# Tuning a minibinder against a bacterial mRNA interferase

Our target was a bacterial mRNA interferase.

Target sequence: MNLYSRGDVVLVDLSNGTPNSTSQFVSPAVVISSDTLNANLDTLIVCPIVDANGISESRIGATFLPQDVTGLGKNSIILSFQIRSIDRNRIIRRVGSLPALYMEQVQDGVSAALELH

Starting binder: SNVKELLEEGENDPEKYVDELTKLFEKGKFSEAELYLVKIYKRDRELALDVAKRLKEKFDNGEIKGLSPSSGKRVKRIIEDMLIPVIVQLMQN

The predicted pose of the binder on its target:
């Protein structure tokens, strides 16, 4: 079983049932589920990462990642309101890890979206 | 009974799990409590939601005793970390 940690930035295959069409539906995401859950469940909880498209500010639910912070090589935004459960077998590889400051912002967005106090 | 026995007996009353998990937290057995929460989740996701929500309420009300500030942060994280996947899984279905 491949082990992933909270804060890992991963590439996820979203092809879902499609024949092996490499990279066509590969999207980056950040792991937000705890290390204990990641080690014991077949699924992980992630938030998607999208291109920043000129946006350089963070807001609740949308954390800006400068291109030099992750292994993605481009300015990006973490969509922490779009919380997904994925099968661990959909993870192609880890490309980096979020510094704690960014992970705190992501956690705040997740908590708000799920109404955790 | 302890959490292992409750699981083996197929217990469905969330309050019995909450009582035993509270004892584990109060004894400083945080990793053990977290693993039992995972086992409850694997058995019954709705039960796990009910247990985790009740633990959250109990924690917020100061009803889990003997926690240092750092232990309290860890207990809060354990409870919230279980709430996230349970809520997301139920929403996706």
């Amino acid at each position: 079983m491949n082990l992933y940690s909270r804060g890992d930035v991963v590439l996820v295959d979203l092809s879902n049932g499609t024949p092996n069409s490499t990279s066509q539906f590969v999207s980056p995401a950040v792991v937000i589920s705890s290390d204990t859950l990641n080690a014991n469940l077949d699924t992980l909880i992630v938030c998607p990462i999208v291109d920043a498209n000129g946006i350089s500010e963070s807001r609740i639910g949308a954390t800006f990642l400068p291109q030099d912070v992750t292994g993605l090589g481009k300015n990006s935004i973490i969509l922490s309101f779009q919380i997904r459960s994925i099968d661990r077998n959909r993870i192609i590889r880890r490309v980096g890890s979020l510094p704690a400051l960014y992970m705190e912002q992501v956690q705040d967005g997740v908590s708000a979206a799920l109404e955790l106090h | 009974s302890n959490v292992k026995e409750l699981l083996e007996e197929g217990e469905n009353d969330p309050e019995k799990y909450v009582d035993e998990l509270t004892k584990l937290f109060e004894k400083g057995k945080f990793s053990e409590a977290e693993l039992y929460l995972v086992k409850i989740y694997k058995r019954d996701r709705e039960l796990a939601l009910d247990v985790a929500k009740r633990l959250k309420e109990k924690f917020d009300n100061g009803e889990i005793k003997g926690l240092s500030p750092s232990s309290g942060k860890r207990v809060k994280r354990i409870i919230e970390d279980m709430l996230i996947p349970v809520i997301v899984q139920l929403m996706q279905n």

Every structure here was computed, and every outcome reflects a prediction model's score for the interface, not a measurement.

## Trial 1: Q92N

We began in the binder's fifth helix, where Q92 lay against target S85 and hydrogen-bonded to its backbone. The swap to asparagine ranked worse, and the model could not place the binder with confidence. Asparagine keeps the amide but is one carbon shorter, so it may have fallen short of that backbone.

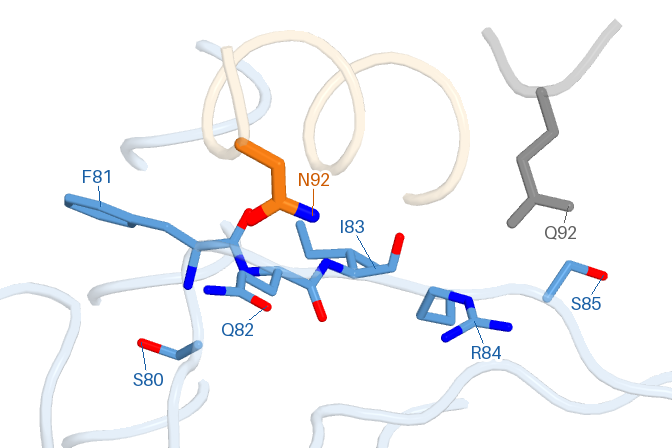
Q92N overlaid on the earlier pose near target I83, R84 and S85, with the old side chain gray, the new one orange and target residues blue. Only one of the repeated predictions is pictured each time, with dashes for its possible hydrogen bonds; the text follows the consensus of the predictions, so the two can differ.

## Trial 2: K42N

Over in the binder's third helix, K42 hydrogen-bonded to the backbone of target N40 and rested on target L41. Asparagine here was a predicted loss, with no reliable binding pose. Lysine's long stem and charged tip probably did two jobs that a short amide could not combine.

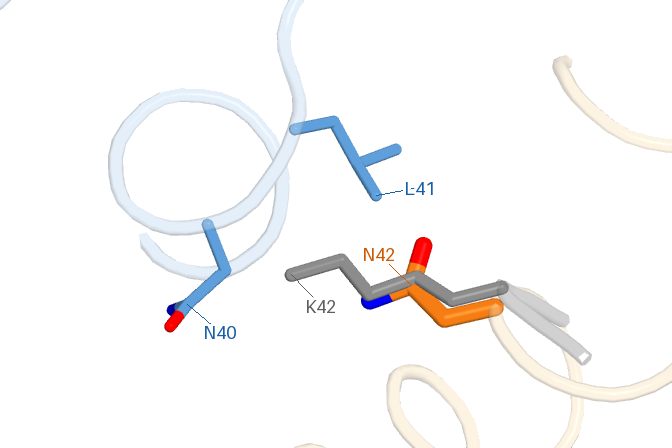
K42N beside target N40 and L41.

## Trial 3: I84R

Binder I84, in helix five, nestled against target V110, L114 and L116. With arginine, the modelled interaction got weaker and the docking became uncertain. Those three neighbors are all hydrophobic, so they likely offered nothing to compensate a charge.

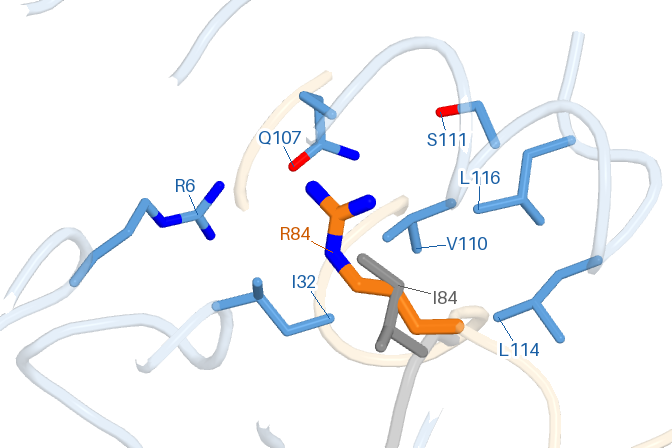
I84R overlaid on the earlier pose near target V110, L114 and L116.

## Trial 4: R45I

Binder R45, in helix four, had no lasting contact with the target. The isoleucine version ranked better and became the running best. The new residue made no steady contact either, and binder Q89 lost its hydrogen bond to target T43, so the contacts left this gain unexplained.

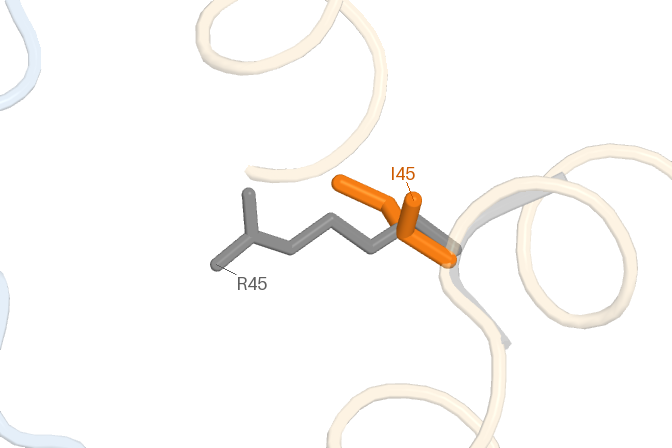
R45I, with no target residue close enough to draw.

## Trial 5: M91L

Near the end of helix five, binder M91 only grazed target L114. Leucine proved inferior by the score, and even that light touch disappeared. Perhaps the branched side chain lacked methionine's flexible reach.

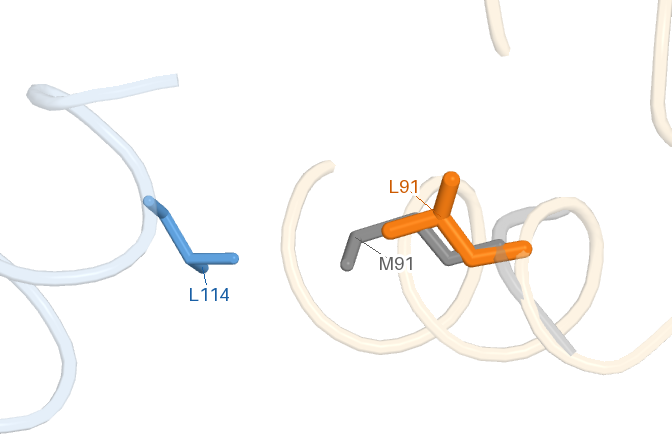
M91L near target L114.

## Trial 6: T22V

Next came binder T22, in helix two and clear of the target. Trading its hydroxyl for a methyl left the ranking about the same. Valine also stayed out of contact, and the running best kept its threonine.

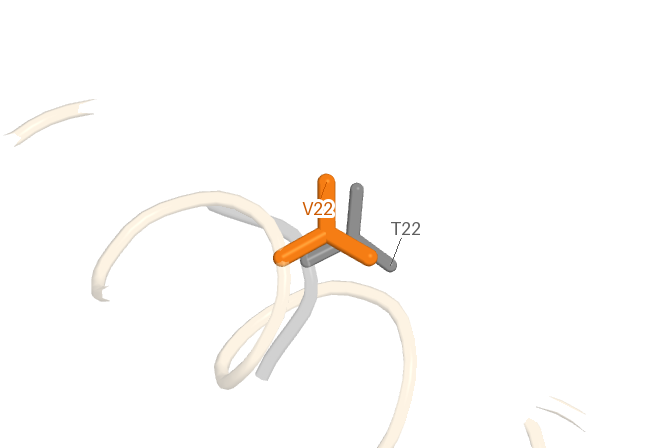
T22V, with no target residue within drawing range.

## Trial 7: L35K

Binder L35, in helix three, just brushed target T36 and N40. Lysine brought a large predicted loss, and no trustworthy pose emerged. Such faint contacts hardly explained so big a drop; the leucine may instead have supported the binder's own helix packing.

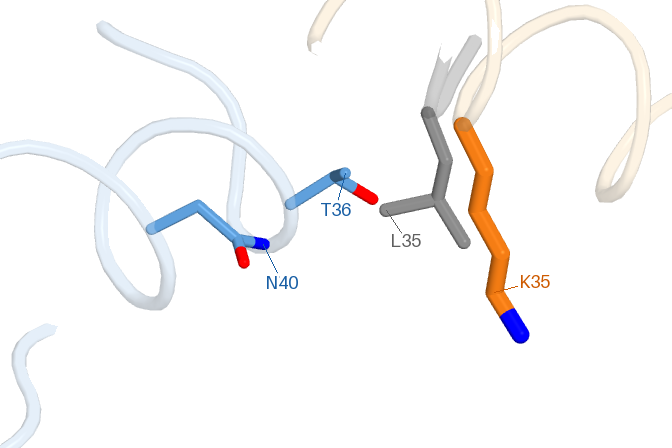
L35K near target T36 and N40.

## Trial 8: L83E and I87L

Here two swaps came together in helix five. Binder L83 sat against target L116, while binder I87 lightly touched target L114 and L116. The pair ranked far worse, with the binder's placement in doubt. A carboxylate beside a leucine was a plausible cause, but the reshaped side chain at 87 could also have contributed.

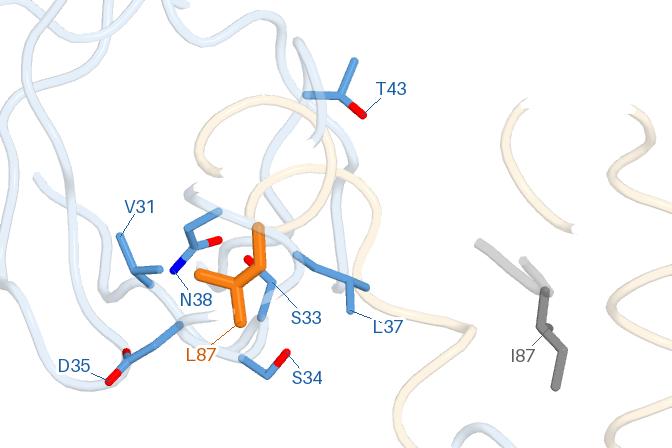
I87L overlaid on the earlier pose, with target S33, S34, L37 and T43 among the residues drawn.

## Trial 9: L35N and D81S

This trial revisited binder L35, with its faint touch on target T36 and N40, and also changed binder D81, which formed a salt bridge with target R6 and leaned on target S34. The modelled interaction got far weaker, leaving no dependable pose. Serine cannot form that salt bridge, and position 35 again became polar. Either could have been responsible.

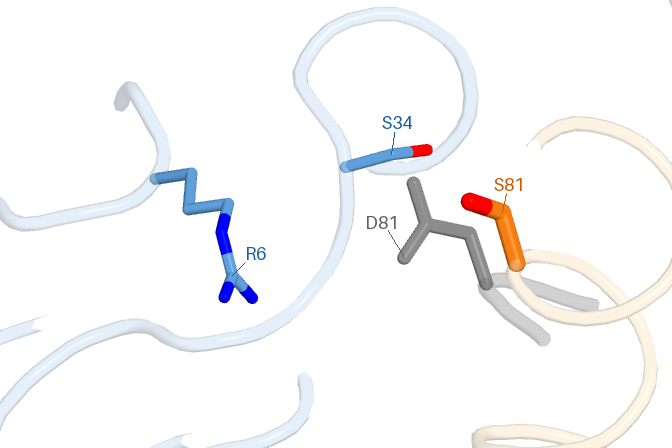
D81S near target R6 and S34.

## Trial 10: K16E and P85Q

Binder K16, in helix two, made no steady target contact, whereas binder P85, within helix five, packed against target L37 and I45. Together the swaps gave a predicted gain, and both entered the running best.

Binder E16 stayed off the interface, but Q85 kept the proline's partners and added target L41. Elsewhere, binder K56 gained a hydrogen bond to the backbone of target L116, and binder Q92 settled against target R84. Binder V38 and I84 lost contact with target L37 and I45, respectively. Glutamine may have helped through longer reach or a more regular helix, though its share could not be separated from that of K16E.

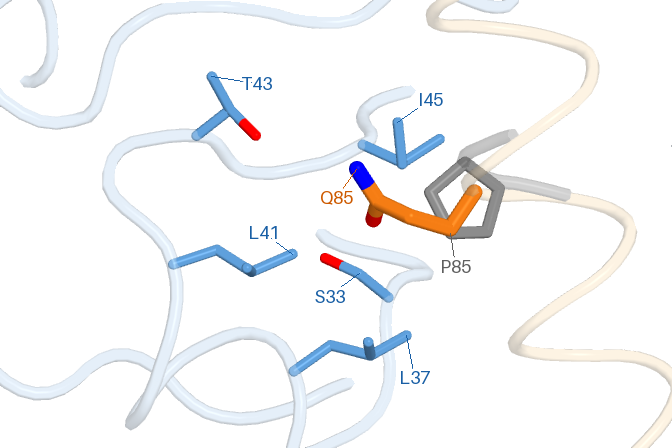
P85Q among target L37, L41 and I45.

## Trial 11: E34H and L83Y

In helix three, binder E34 hydrogen-bonded to target S34 and T36, also packing on the latter; binder L83 still rested on target L116. This combination was far inferior by the score, and the model found no convincing arrangement. Histidine may have broken the hydrogen bonds, or tyrosine may have fitted poorly where leucine had been.

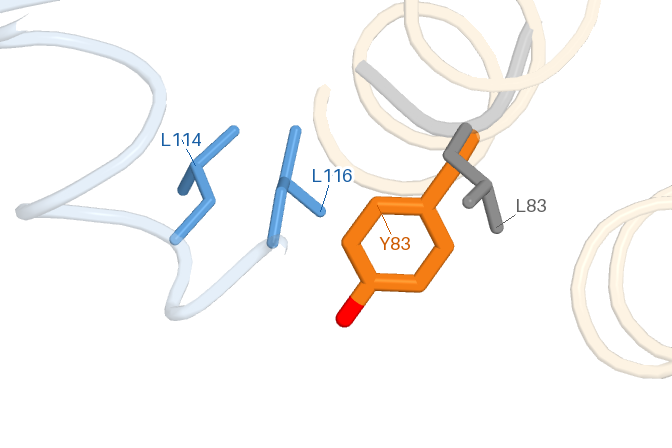
L83Y overlaid on the earlier pose near target L114 and L116.

## Trial 12: R43K

Binder R43, in helix three, had no consistent partner on the target. Lysine was superior by the score and joined the running best. It kept the positive charge and likewise found no partner, so the interface offered no clear reason.

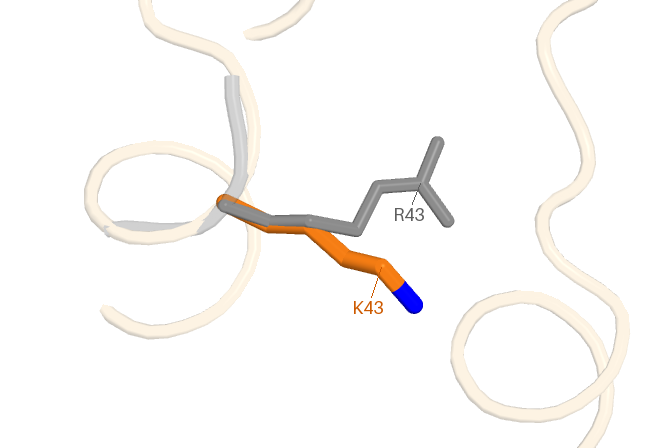
R43K, with no target residue near enough to show.

## Trial 13: K76L

Binder K76 belonged to helix five but did not steadily engage the target. The leucine variant ranked worse. It made no contact either, so any cost was presumably indirect, perhaps from exposing a hydrophobic group to water.

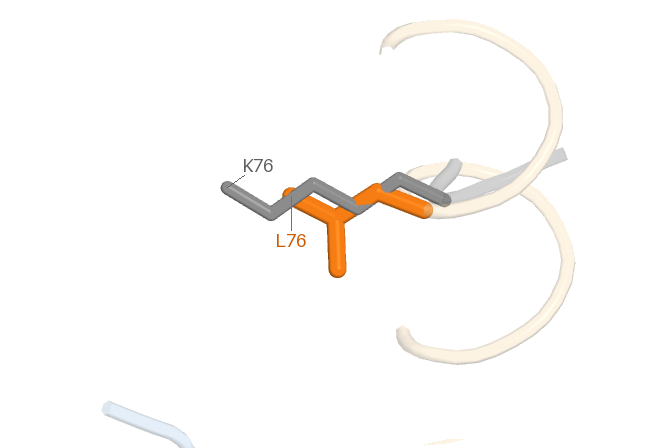
K76L, with no target residue close enough to appear.

## Trial 14: S31D

Binder S31, in helix three, also lay out of contact. With aspartate the modelled interaction got stronger, and the swap was carried forward. No steady target contact appeared. Aspartate often stabilizes the start of a helix, which was one possible explanation.

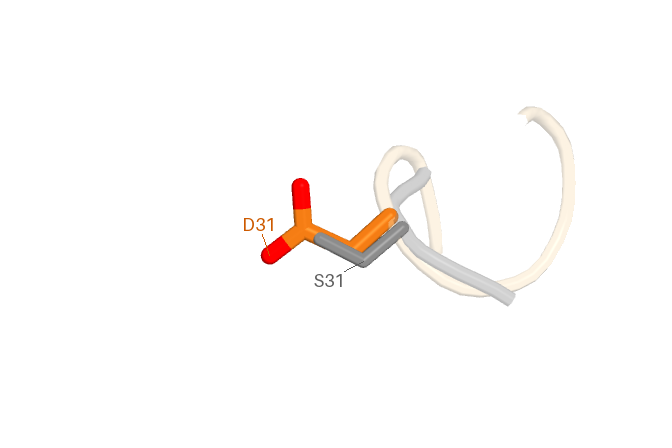
S31D, with no target residue in drawing distance.

## Trial 15: E34R and D81E

We returned to two acidic binder residues: E34, hydrogen-bonded to target S34 and T36, and D81, salt-bridged to target R6. The result was a large predicted loss.

Binder R34 still touched target T36 but made neither hydrogen bond. Binder E81 hydrogen-bonded to target S34, yet the salt bridge was gone, and binder R77 lost its hydrogen bond and packing with target Q107. Keeping the charge at 81 had not preserved the pairing, which suggested that length mattered too, although both swaps may have done harm.

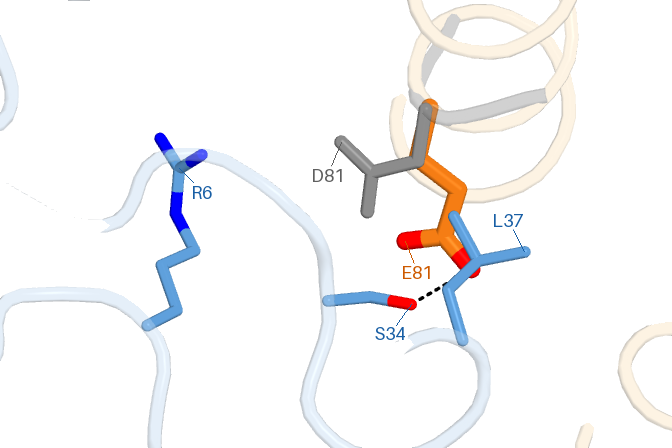
D81E near target R6, S34 and L37.

## Trial 16: Q89H and Q92L

In helix five, binder Q89 hydrogen-bonded to target S85, while binder Q92 bonded to that residue's backbone and packed on target R84 and S85. The double swap ranked far worse.

Binder H89 held no steady contact, L92 kept only its packing on target S85, and binder R77 lost its hydrogen bond to target Q107. Losing both bonds to S85 was the likely cause, though the two swaps were not tested apart.

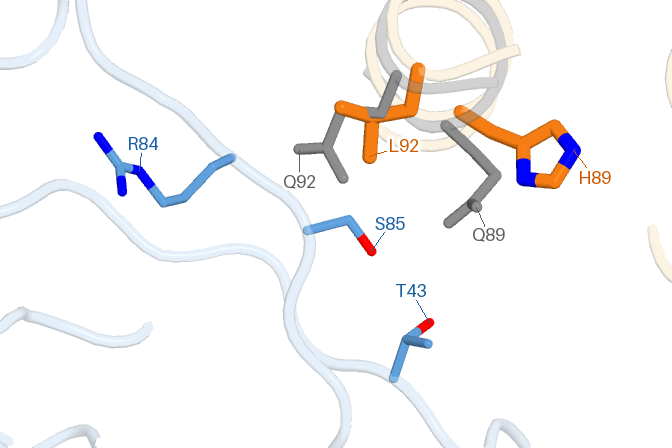
Q89H and Q92L near target T43, R84 and S85.

## What this target wants

The best design overall came from trial 14 and carried K16E, S31D, R43K, R45I and P85Q. It ranked far better than the start, with a confidently predicted interface.

Final binder: SNVKELLEEGENDPEEYVDELTKLFEKGKFDEAELYLVKIYKKDIELALDVAKRLKEKFDNGEIKGLSPSSGKRVKRIIEDMLIQVIVQLMQN

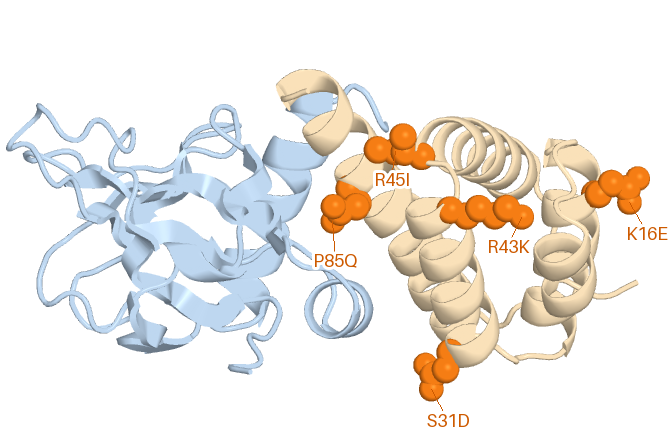
The final complex, with the target pale blue, the binder pale orange and the changed side chains as orange spheres.

The predictions favor a helix that offers hydrophobic side chains where the target is hydrophobic: binder L83 and I84 against the patch of target V110, L114 and L116, and binder V88 against target I45, I83, R84 and S85. Binder Q85, with V38 and Y41 from helix three, covers target L37 and L41.

Around that core, they favor polar groups of the right length: binder D81 for target R6, E34 for target S34 and T36, K42 for the backbone of target N40, and glutamines at 89 and 92 for target S85. The evidence at 34, 81, 83 and 89 comes only from paired swaps.

They argue against a charge at binder position 84, shorter side chains at 42 or 92, polar replacements for L35, and leucine at 76 or 91. And since four of the five retained swaps made no steady target contact, positions away from the interface deserve testing too.